# Design review: a minibinder for a g-type lysozyme inhibitor

The target is the inhibitor of g-type lysozyme from Pasteurellaceae, or possibly one domain of it. Its site combines strands bearing hydrophobic and charged side chains, the neighbouring loops, and a lysine-rich helical stretch.

Target sequence: MNVKFKQLFMATFTGLAVLSAASVANAQDCKVTDVKFKKGAYSASYNGKIKGWQCVSYKFFAKQGQTLNVNLTTKGNAESILYGDNDFTEGQPYLLPKTGSYEVRVLQPKAAAIKNKLSSYKMNIEIK

Starting binder, 64 residues: NALAAALDYDPEDLDLLLDYVAGYSRGRRGSERVREWEERFPSPDDDDYYRVERRRLIRALAAQ

Predicted structure:
Amino acid sequence: MNVKFKQLFMATFTGLAVLSAASVANAQDCKVTDVKFKKGAYSASYNGKIKGWQCVSYKFFAKQGQTLNVNLTTKGNAESILYGDNDFTEGQPYLLPKTGSYEVRVLQPKAAAIKNKLSSYKMNIEIK
Amino acid sequence: NALAAALDYDPEDLDLLLDYVAGYSRGRRGSERVREWEERFPSPDDDDYYRVERRRLIRALAAQ
């Protein structure tokens, strides 16, 4: 073995490992569903299933001062969160703090996700 | 332990969960206990899963 093989091995190993780890670790892509209301309605209902680490993102536009109310029932461990917001609580009216795009995400707790559990849910999203 | 059962965690993982939620909420994401939790329960999105675990913990404590 000559010195050139050792140098090539070291450079290849270092460069590839660093770039790959940074890209993958920072992203989670939820399946996206745009929330739509029938004419005259201010709520919509959705059914779904998630397995393991899967998530579903329910996107909508709303104005500051509107009230979001999310109610979810599950056969399993499905939970809802409001993306980027720590104060939202499912099942309680929530006063929206800004005008813009919002995401309600459905996922399951780490205890269920790491065991690759399958969870089904029914969710009602109300925006008034 | 009733709280561990309500959250579907083994009792030995409950103390780690409590330290994780407390540390993460106080901005101590680099603390030993937060890193230990994330190594034991890796996930694709740290903030989304923190929100899930925090909500579940608060709900379970309110039911005590």
């Amino acid at each position: 073995m000559n010195v050139k093989f050792k140098q090539l091995f070291m450079a290849t190993f270092t460069g590839l490992a660093v770039l790959s780890a940074a890209s993958v670790a920072n992203a989670q892509d939820c399946k996206v569903t745009d929330v739509k209301f029938k004419k005259g309605a201010y709520s919509a209902s959705y059914n779904g299933k998630i397995k393991g680490w899967q998530c579903v993102s329910y996107k909508f536009f709303a104005k500051q001062g509107q009230t979001l109310n999310v109610n979810l029932t599950t056969k399993g461990n499905a939970e809802s969160i409001l993306y980027g917001d720590n104060d939202f609580t499912e099942g309680q009216p929530y006063l929206l703090p800004k005008t813009g795009s919002y995401e309600v995400r459905v996922l399951q707790p780490k205890a269920a996700a790491i065991k690759n559990k399958l969870s089904s849910y029914k969710m009602n999203i109300e925006i008034k | 332990n009733a709280l561990a059962a309500a959250l579907d965690y083994d009792p030995e993982d409950l103390d780690l969960l409590l330290d994780y939620v407390a540390g993460y909420s106080r901005g101590r994401r680099g603390s030993e206990r937060v890193r230990e939790w994330e190594e034991r329960f890796p996930s694709p999105d740290d903030d989304d899963y923190y929100r899930v675990e925090r909500r579940r913990l608060i709900r379970a404590l309110a039911a005590q």

All structures and binding outcomes here are computed, and none is measured.

The starting binder lays helix 4 across target I81, L107 and P109, with salt bridges to target E79 and R105. Helix 3 and the loop after it meet target K110. Each mutant is made from the best design so far, called the parent, and compared with it. Substitutions are always in the binder.

## The rim near target E79 and A111

R56Y replaces a helix 4 arginine that lies against target P109 and forms a salt bridge with target E79. The substitution is predicted to make binding little different, so the parent stays. The tyrosine still touches both residues and hydrogen bonds to target N77. Elsewhere, binder D8 pairs with target K117 and binder V52 reaches target I81 and Q108, while binder D45 leaves target Q28. The new contacts may simply offset the lost ones.

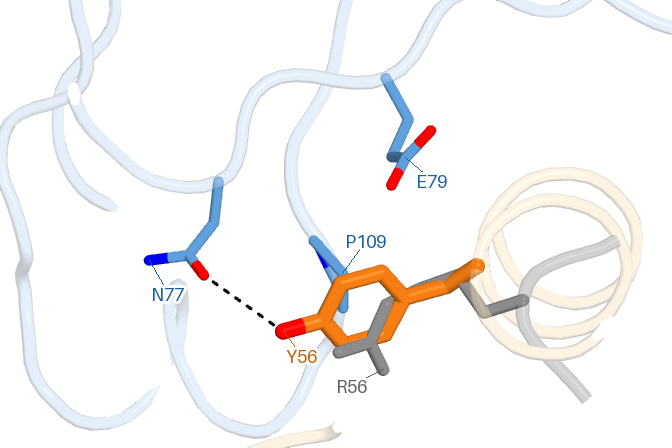
R56Y with target N77, E79 and P109, showing the old side chain in gray, the new one in orange and target residues in blue. Here and below, any dashes link polar atoms that lie close in one sampled model; the text counts only contacts that most of the models share.

D8I and R55Y remove charges from a loop aspartate that grazes target A111 and K115 and a helix 4 arginine that brushes target F88 and T89. Once both are introduced, the design is expected to be a far weaker binder, and it is dropped. No reliable complex emerges. Such light contacts do not explain the loss, and neither substitution can be singled out.

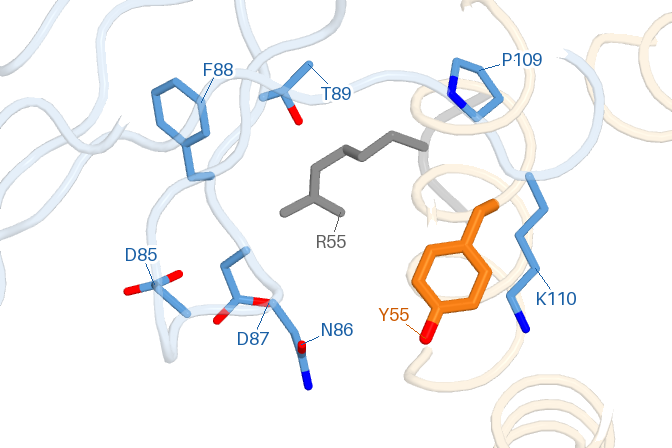
R55Y, overlaid on the parent's pose, with target N86, F88 and T89.

D8S shortens the same peripheral aspartate, while W37Y changes the helix 3 tryptophan resting against target K110. With this pair, predicted affinity falls sharply, and the parent stays. The binder's placement becomes uncertain. A smaller, hydroxyl-bearing ring may suit the lysine poorly, but the lost D8 charge, shared with the previous mutant, is also suspect.

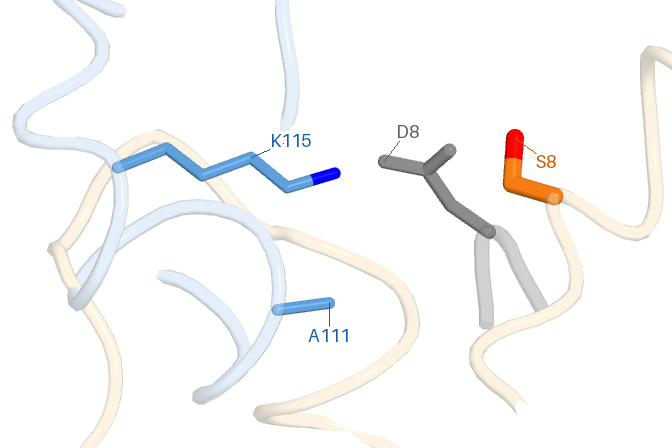
D8S, overlaid on the parent's pose, with target A111 and K115.

## Target I81 and N86, and the binder's supporting helices

R51T shortens a helix 4 arginine that touches target I81 and G84 and hydrogen bonds to target N86. It makes modelled binding much stronger, and this mutant becomes the parent. Threonine keeps the contact with target I81 and the bond to N86, giving up G84. Its methyl and hydroxyl groups suit that mixed surface, although these contacts do not explain so large a gain.

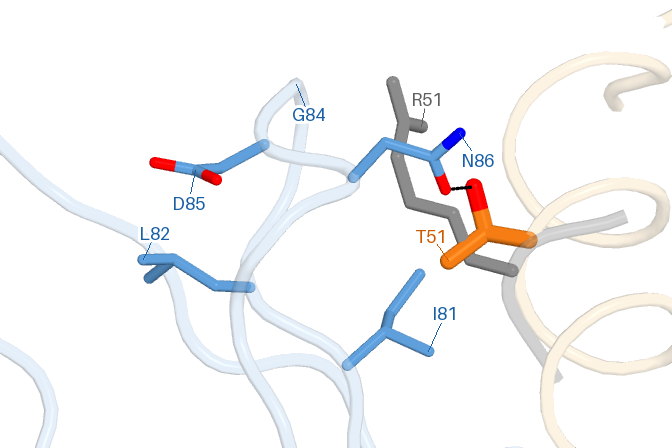
R51T with target I81, G84 and N86.

Y20W enlarges a helix 2 tyrosine that has no consistent contact with the target. Once it is introduced, the design is predicted to bind far more weakly, and it is set aside. The complex is no longer well defined. The larger ring may fit badly among this parent's side chains, but no contact shows that.

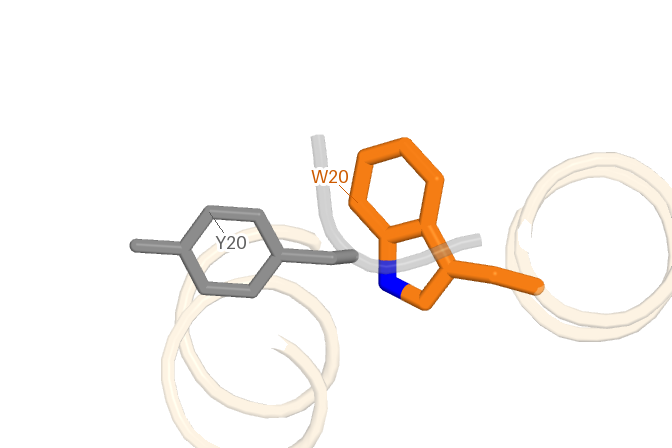
Y20W, overlaid on the parent's pose, with no target residue near enough to draw.

E32R reverses a helix 3 charge away from the interface, W37F trims the ring against target K110, and T51R replaces the threonine beside target I81 and N86. With all three, affinity is expected to stay about level, and the parent is kept. Phenylalanine still meets target K110, and R51 regains target G84. Binder D8 switches from target K115 to K117, binder Y49 bonds to the backbone of target W53, and binder V52 reaches target E79. Salt bridges from binder D45 to target R105 and binder R55 to target E79 disappear. Since arginine at 51 fares much worse than threonine in the starting background, the other substitutions may be compensating.

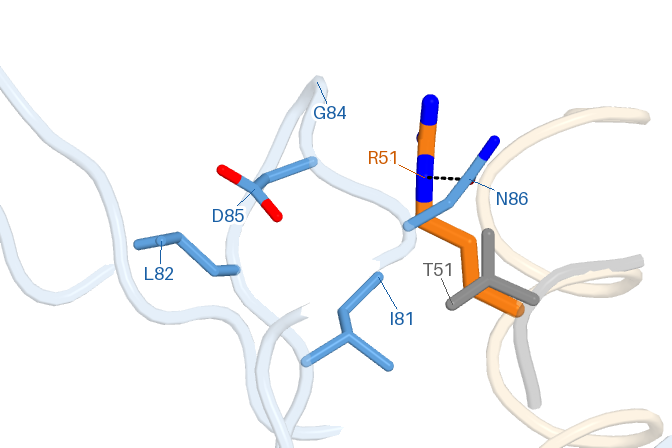
T51R with target I81, G84 and N86.

## The centre, from target R105 to K110

F41E, D48V and R59N alter separate contacts. Binder F41 lies against target K110 and bonds to it through its own backbone. Binder D48 touches target I81, Y83 and L107 and pairs with target R105, while binder R59 pairs with target E79. Together the substitutions make computed binding much weaker, and none is kept. No dependable arrangement is found, plausibly because charge pairing and aromatic cover are removed at once.

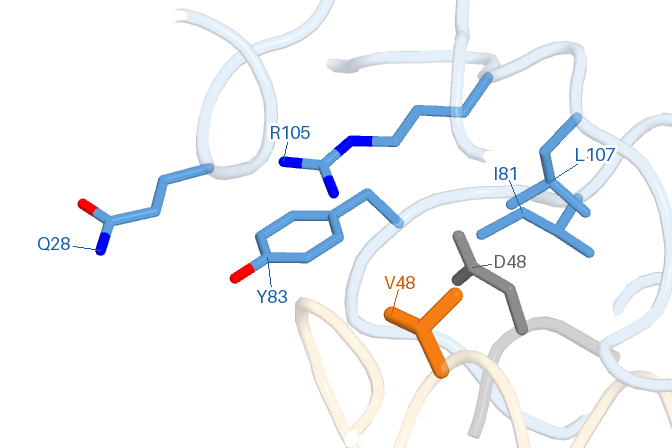
D48V with target I81, Y83, R105 and L107.

Y49Q replaces a helix 4 tyrosine that hydrogen bonds to target Q28 and sits among target W53, L107 and K110. Once glutamine is introduced, the design becomes a far weaker binder in the prediction, so the parent stays. Its new contacts cannot be trusted. In this background, the smaller, flexible amide probably cannot replace the ring's broad packing surface.

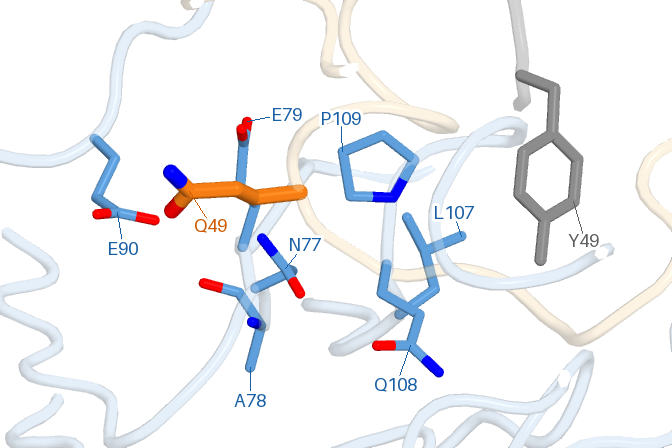
Y49Q, overlaid on the parent's pose, with target L107, Q108 and P109.

D45A, E53I and R55V exchange charged side chains for nonpolar ones. Binder D45 touches target Q28 and pairs with R105, binder E53 bonds to the backbone of target K110, and binder R55 engages target E79 and the S80 backbone. With these substitutions, predicted affinity drops steeply, and the mutant is discarded. It has no settled position on the target. None of the new side chains can make those polar interactions, though the cost of each is unknown.

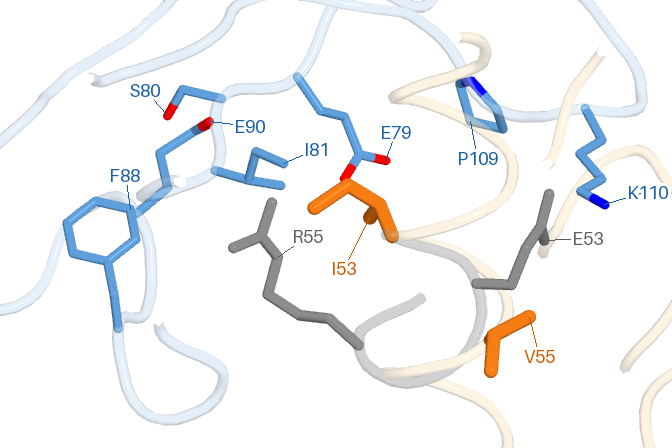
R55V and E53I, overlaid on the parent's pose, with target E79, S80, P109 and K110.

E53F changes only the glutamate that touches target K110 and bonds to its backbone. It makes predicted binding much weaker and is not kept. The binding geometry becomes unreliable. A carboxylate can accept a hydrogen bond from a backbone amide and a phenyl ring cannot, which likely contributes.

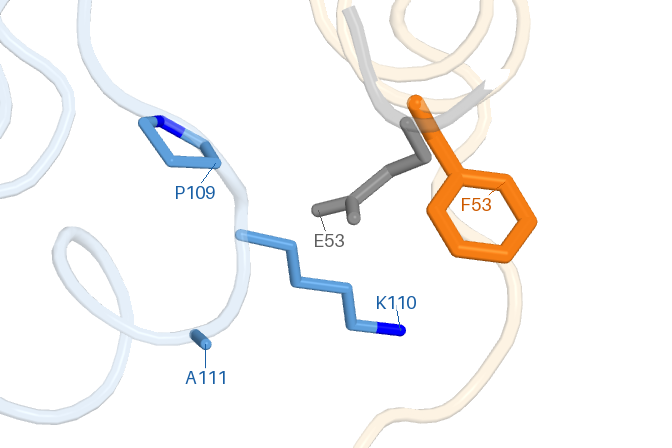
E53F with target P109, K110 and A111.

## Hydrogen bonds to target N86 and K110

T51Q lengthens the threonine that touches target I81 and bonds to target N86. Once it is introduced, the design is expected to bind far less tightly, and threonine stays. No credible complex is available to inspect. Length alone cannot be the reason, because the longer arginine is accommodated, so the particular shape and bonding geometry may matter.

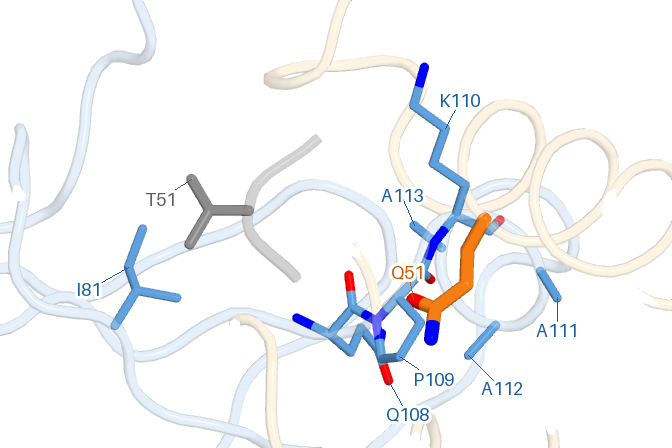
T51Q, overlaid on the parent's pose, with target I81, Q108, P109 and K110.

F41D puts an acid in place of the loop phenylalanine that covers target K110 and bonds to it through the binder backbone. With this change, computed affinity decreases greatly, and the parent stands. The binder cannot be placed with certainty. An acid beside a lysine looks attractive, but the ring probably matters more, covering the lysine's hydrocarbon stem and positioning the loop. The earlier mutant containing F41E fits this reading.

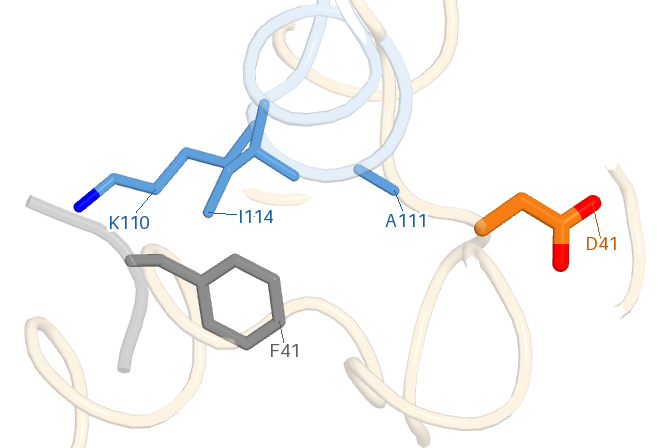
F41D, overlaid on the parent's pose, with target K110, A111 and I114.

E39A removes a helix 3 glutamate with no lasting target contact, and E53F again replaces the glutamate bonded to the backbone of target K110. The pair makes modelled binding much weaker and is rejected. The complex is again poorly defined. E53F alone is enough for such a loss, and E39A offers no evident rescue.

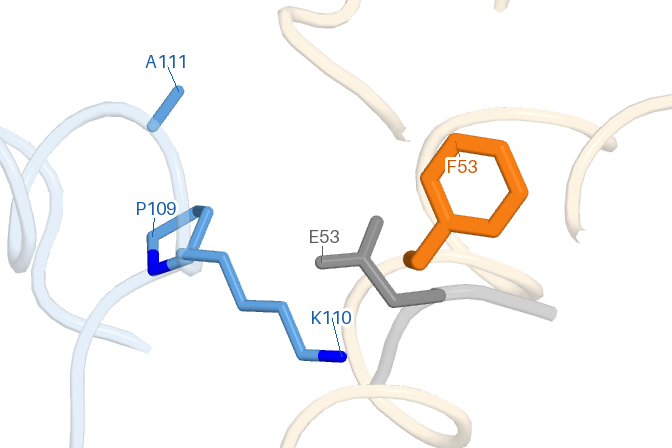
E53F with target P109, K110 and A111.

## Packing around target W53, P109 and K110

Y20W, Y49Q and T51R come together. In the parent, binder Y20 stays clear of the target, binder Y49 meets target Q28, W53, L107 and K110, and binder T51 meets target I81 and N86. Once all three are introduced, the design is predicted to be a tighter binder, and it becomes the parent.

Binder W20 now reaches target K110. Binder Q49 lies against target W53, P109 and K110 and hydrogen bonds to the target backbone at Q108 and K110, while binder R51 recovers target G84. Binder D46 gains a salt bridge to target K110, and binder V52 touches target E79. Binder E53 loses its packing against the lysine.

Y20W and Y49Q each cause a large predicted loss alone, so their effects depend on context. Perhaps the smaller glutamine makes room for tryptophan, which restores aromatic cover around the lysine. No mutant separates that pair from T51R.

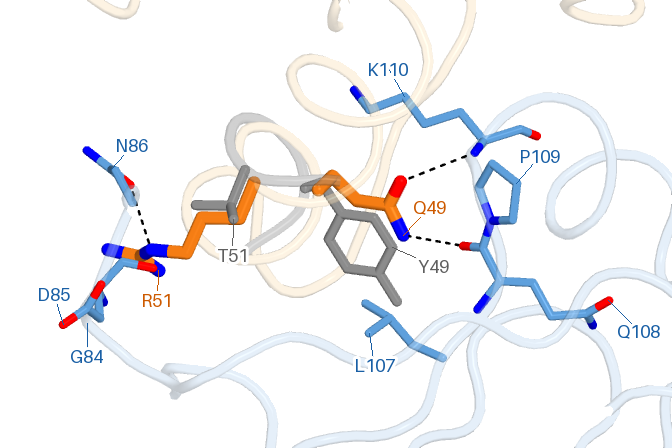
Y49Q and T51R with target G84, N86, Q108, P109 and K110.

S43Q enlarges a loop serine against target W53, and V52S makes polar the helix 4 valine over target E79, L107 and P109. With both, affinity is expected to fall sharply, and neither is kept. No trustworthy binding mode remains. Losing valine's hydrophobic contact is a plausible cause, as is crowding at target W53.

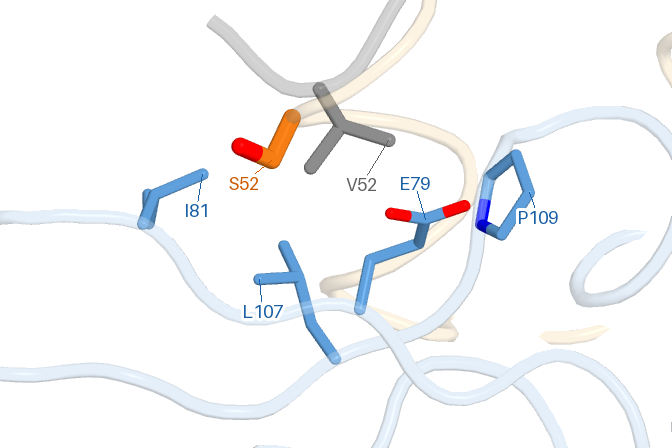
V52S, overlaid on the parent's pose, with target E79, I81, L107 and P109.

S25E adds a charge at a helix 2 position with no regular target contact, and W37F reduces the ring against target K110. The pair makes predicted binding stronger, and both are carried forward. Binder E25 stays off the target, and binder F37 retains the lysine contact, so the contacts do not explain the gain. Phenylalanine may fit better with W20 present, or glutamate may stabilize helix 2.

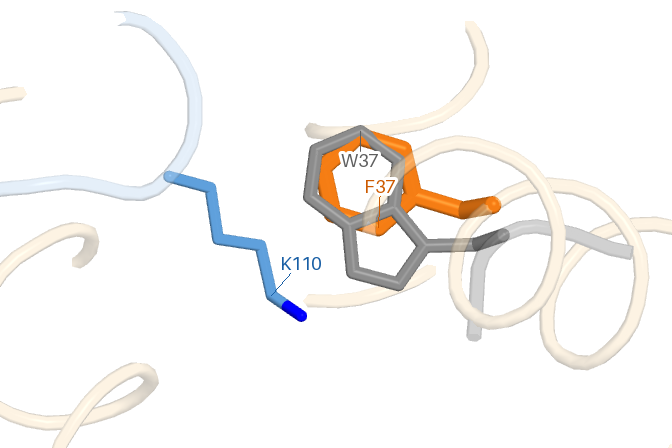
W37F with target K110.

## The interface as a whole

This last mutant is the best design overall, with predicted binding far stronger than that of the start. It carries Y20W, S25E, W37F and Y49Q, and position 51 is back to arginine.

Final binder: NALAAALDYDPEDLDLLLDWVAGYERGRRGSERVREFEERFPSPDDDDQYRVERRRLIRALAAQ

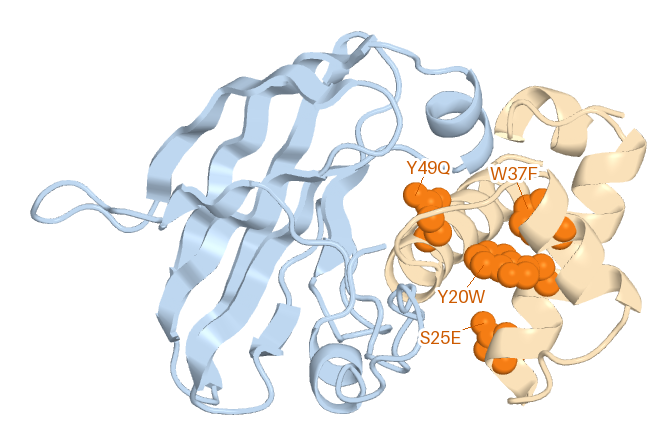
The whole final complex, with the target pale blue, the binder pale orange and side chains that differ from the start as orange spheres.

The predictions favor a binder that surrounds target K110. Aromatic side chains at binder positions 20, 37 and 41 cover it, binder D46 pairs with its charge, and binder Q49 and E53 bond to its backbone. W20 and Q49 are best transferred together with R51, since each is disfavored as a lone substitution.

Across the strands, the favored designs keep hydrophobic binder V52 over target L107 and P109, acidic binder D45 and D48 by target R105, and basic binder R59 by target E79. They also keep small binder S43 against target W53 and acidic binder D8 near target K115. Support for these positions comes from contacts and combined substitutions only. Binder position 56 tolerates tyrosine, and position 51 takes threonine or arginine depending on the background.

The predictions argue against an acid at binder position 41, a hydrophobic side chain at 53 and glutamine at 51, and against stripping several charged contacts at once.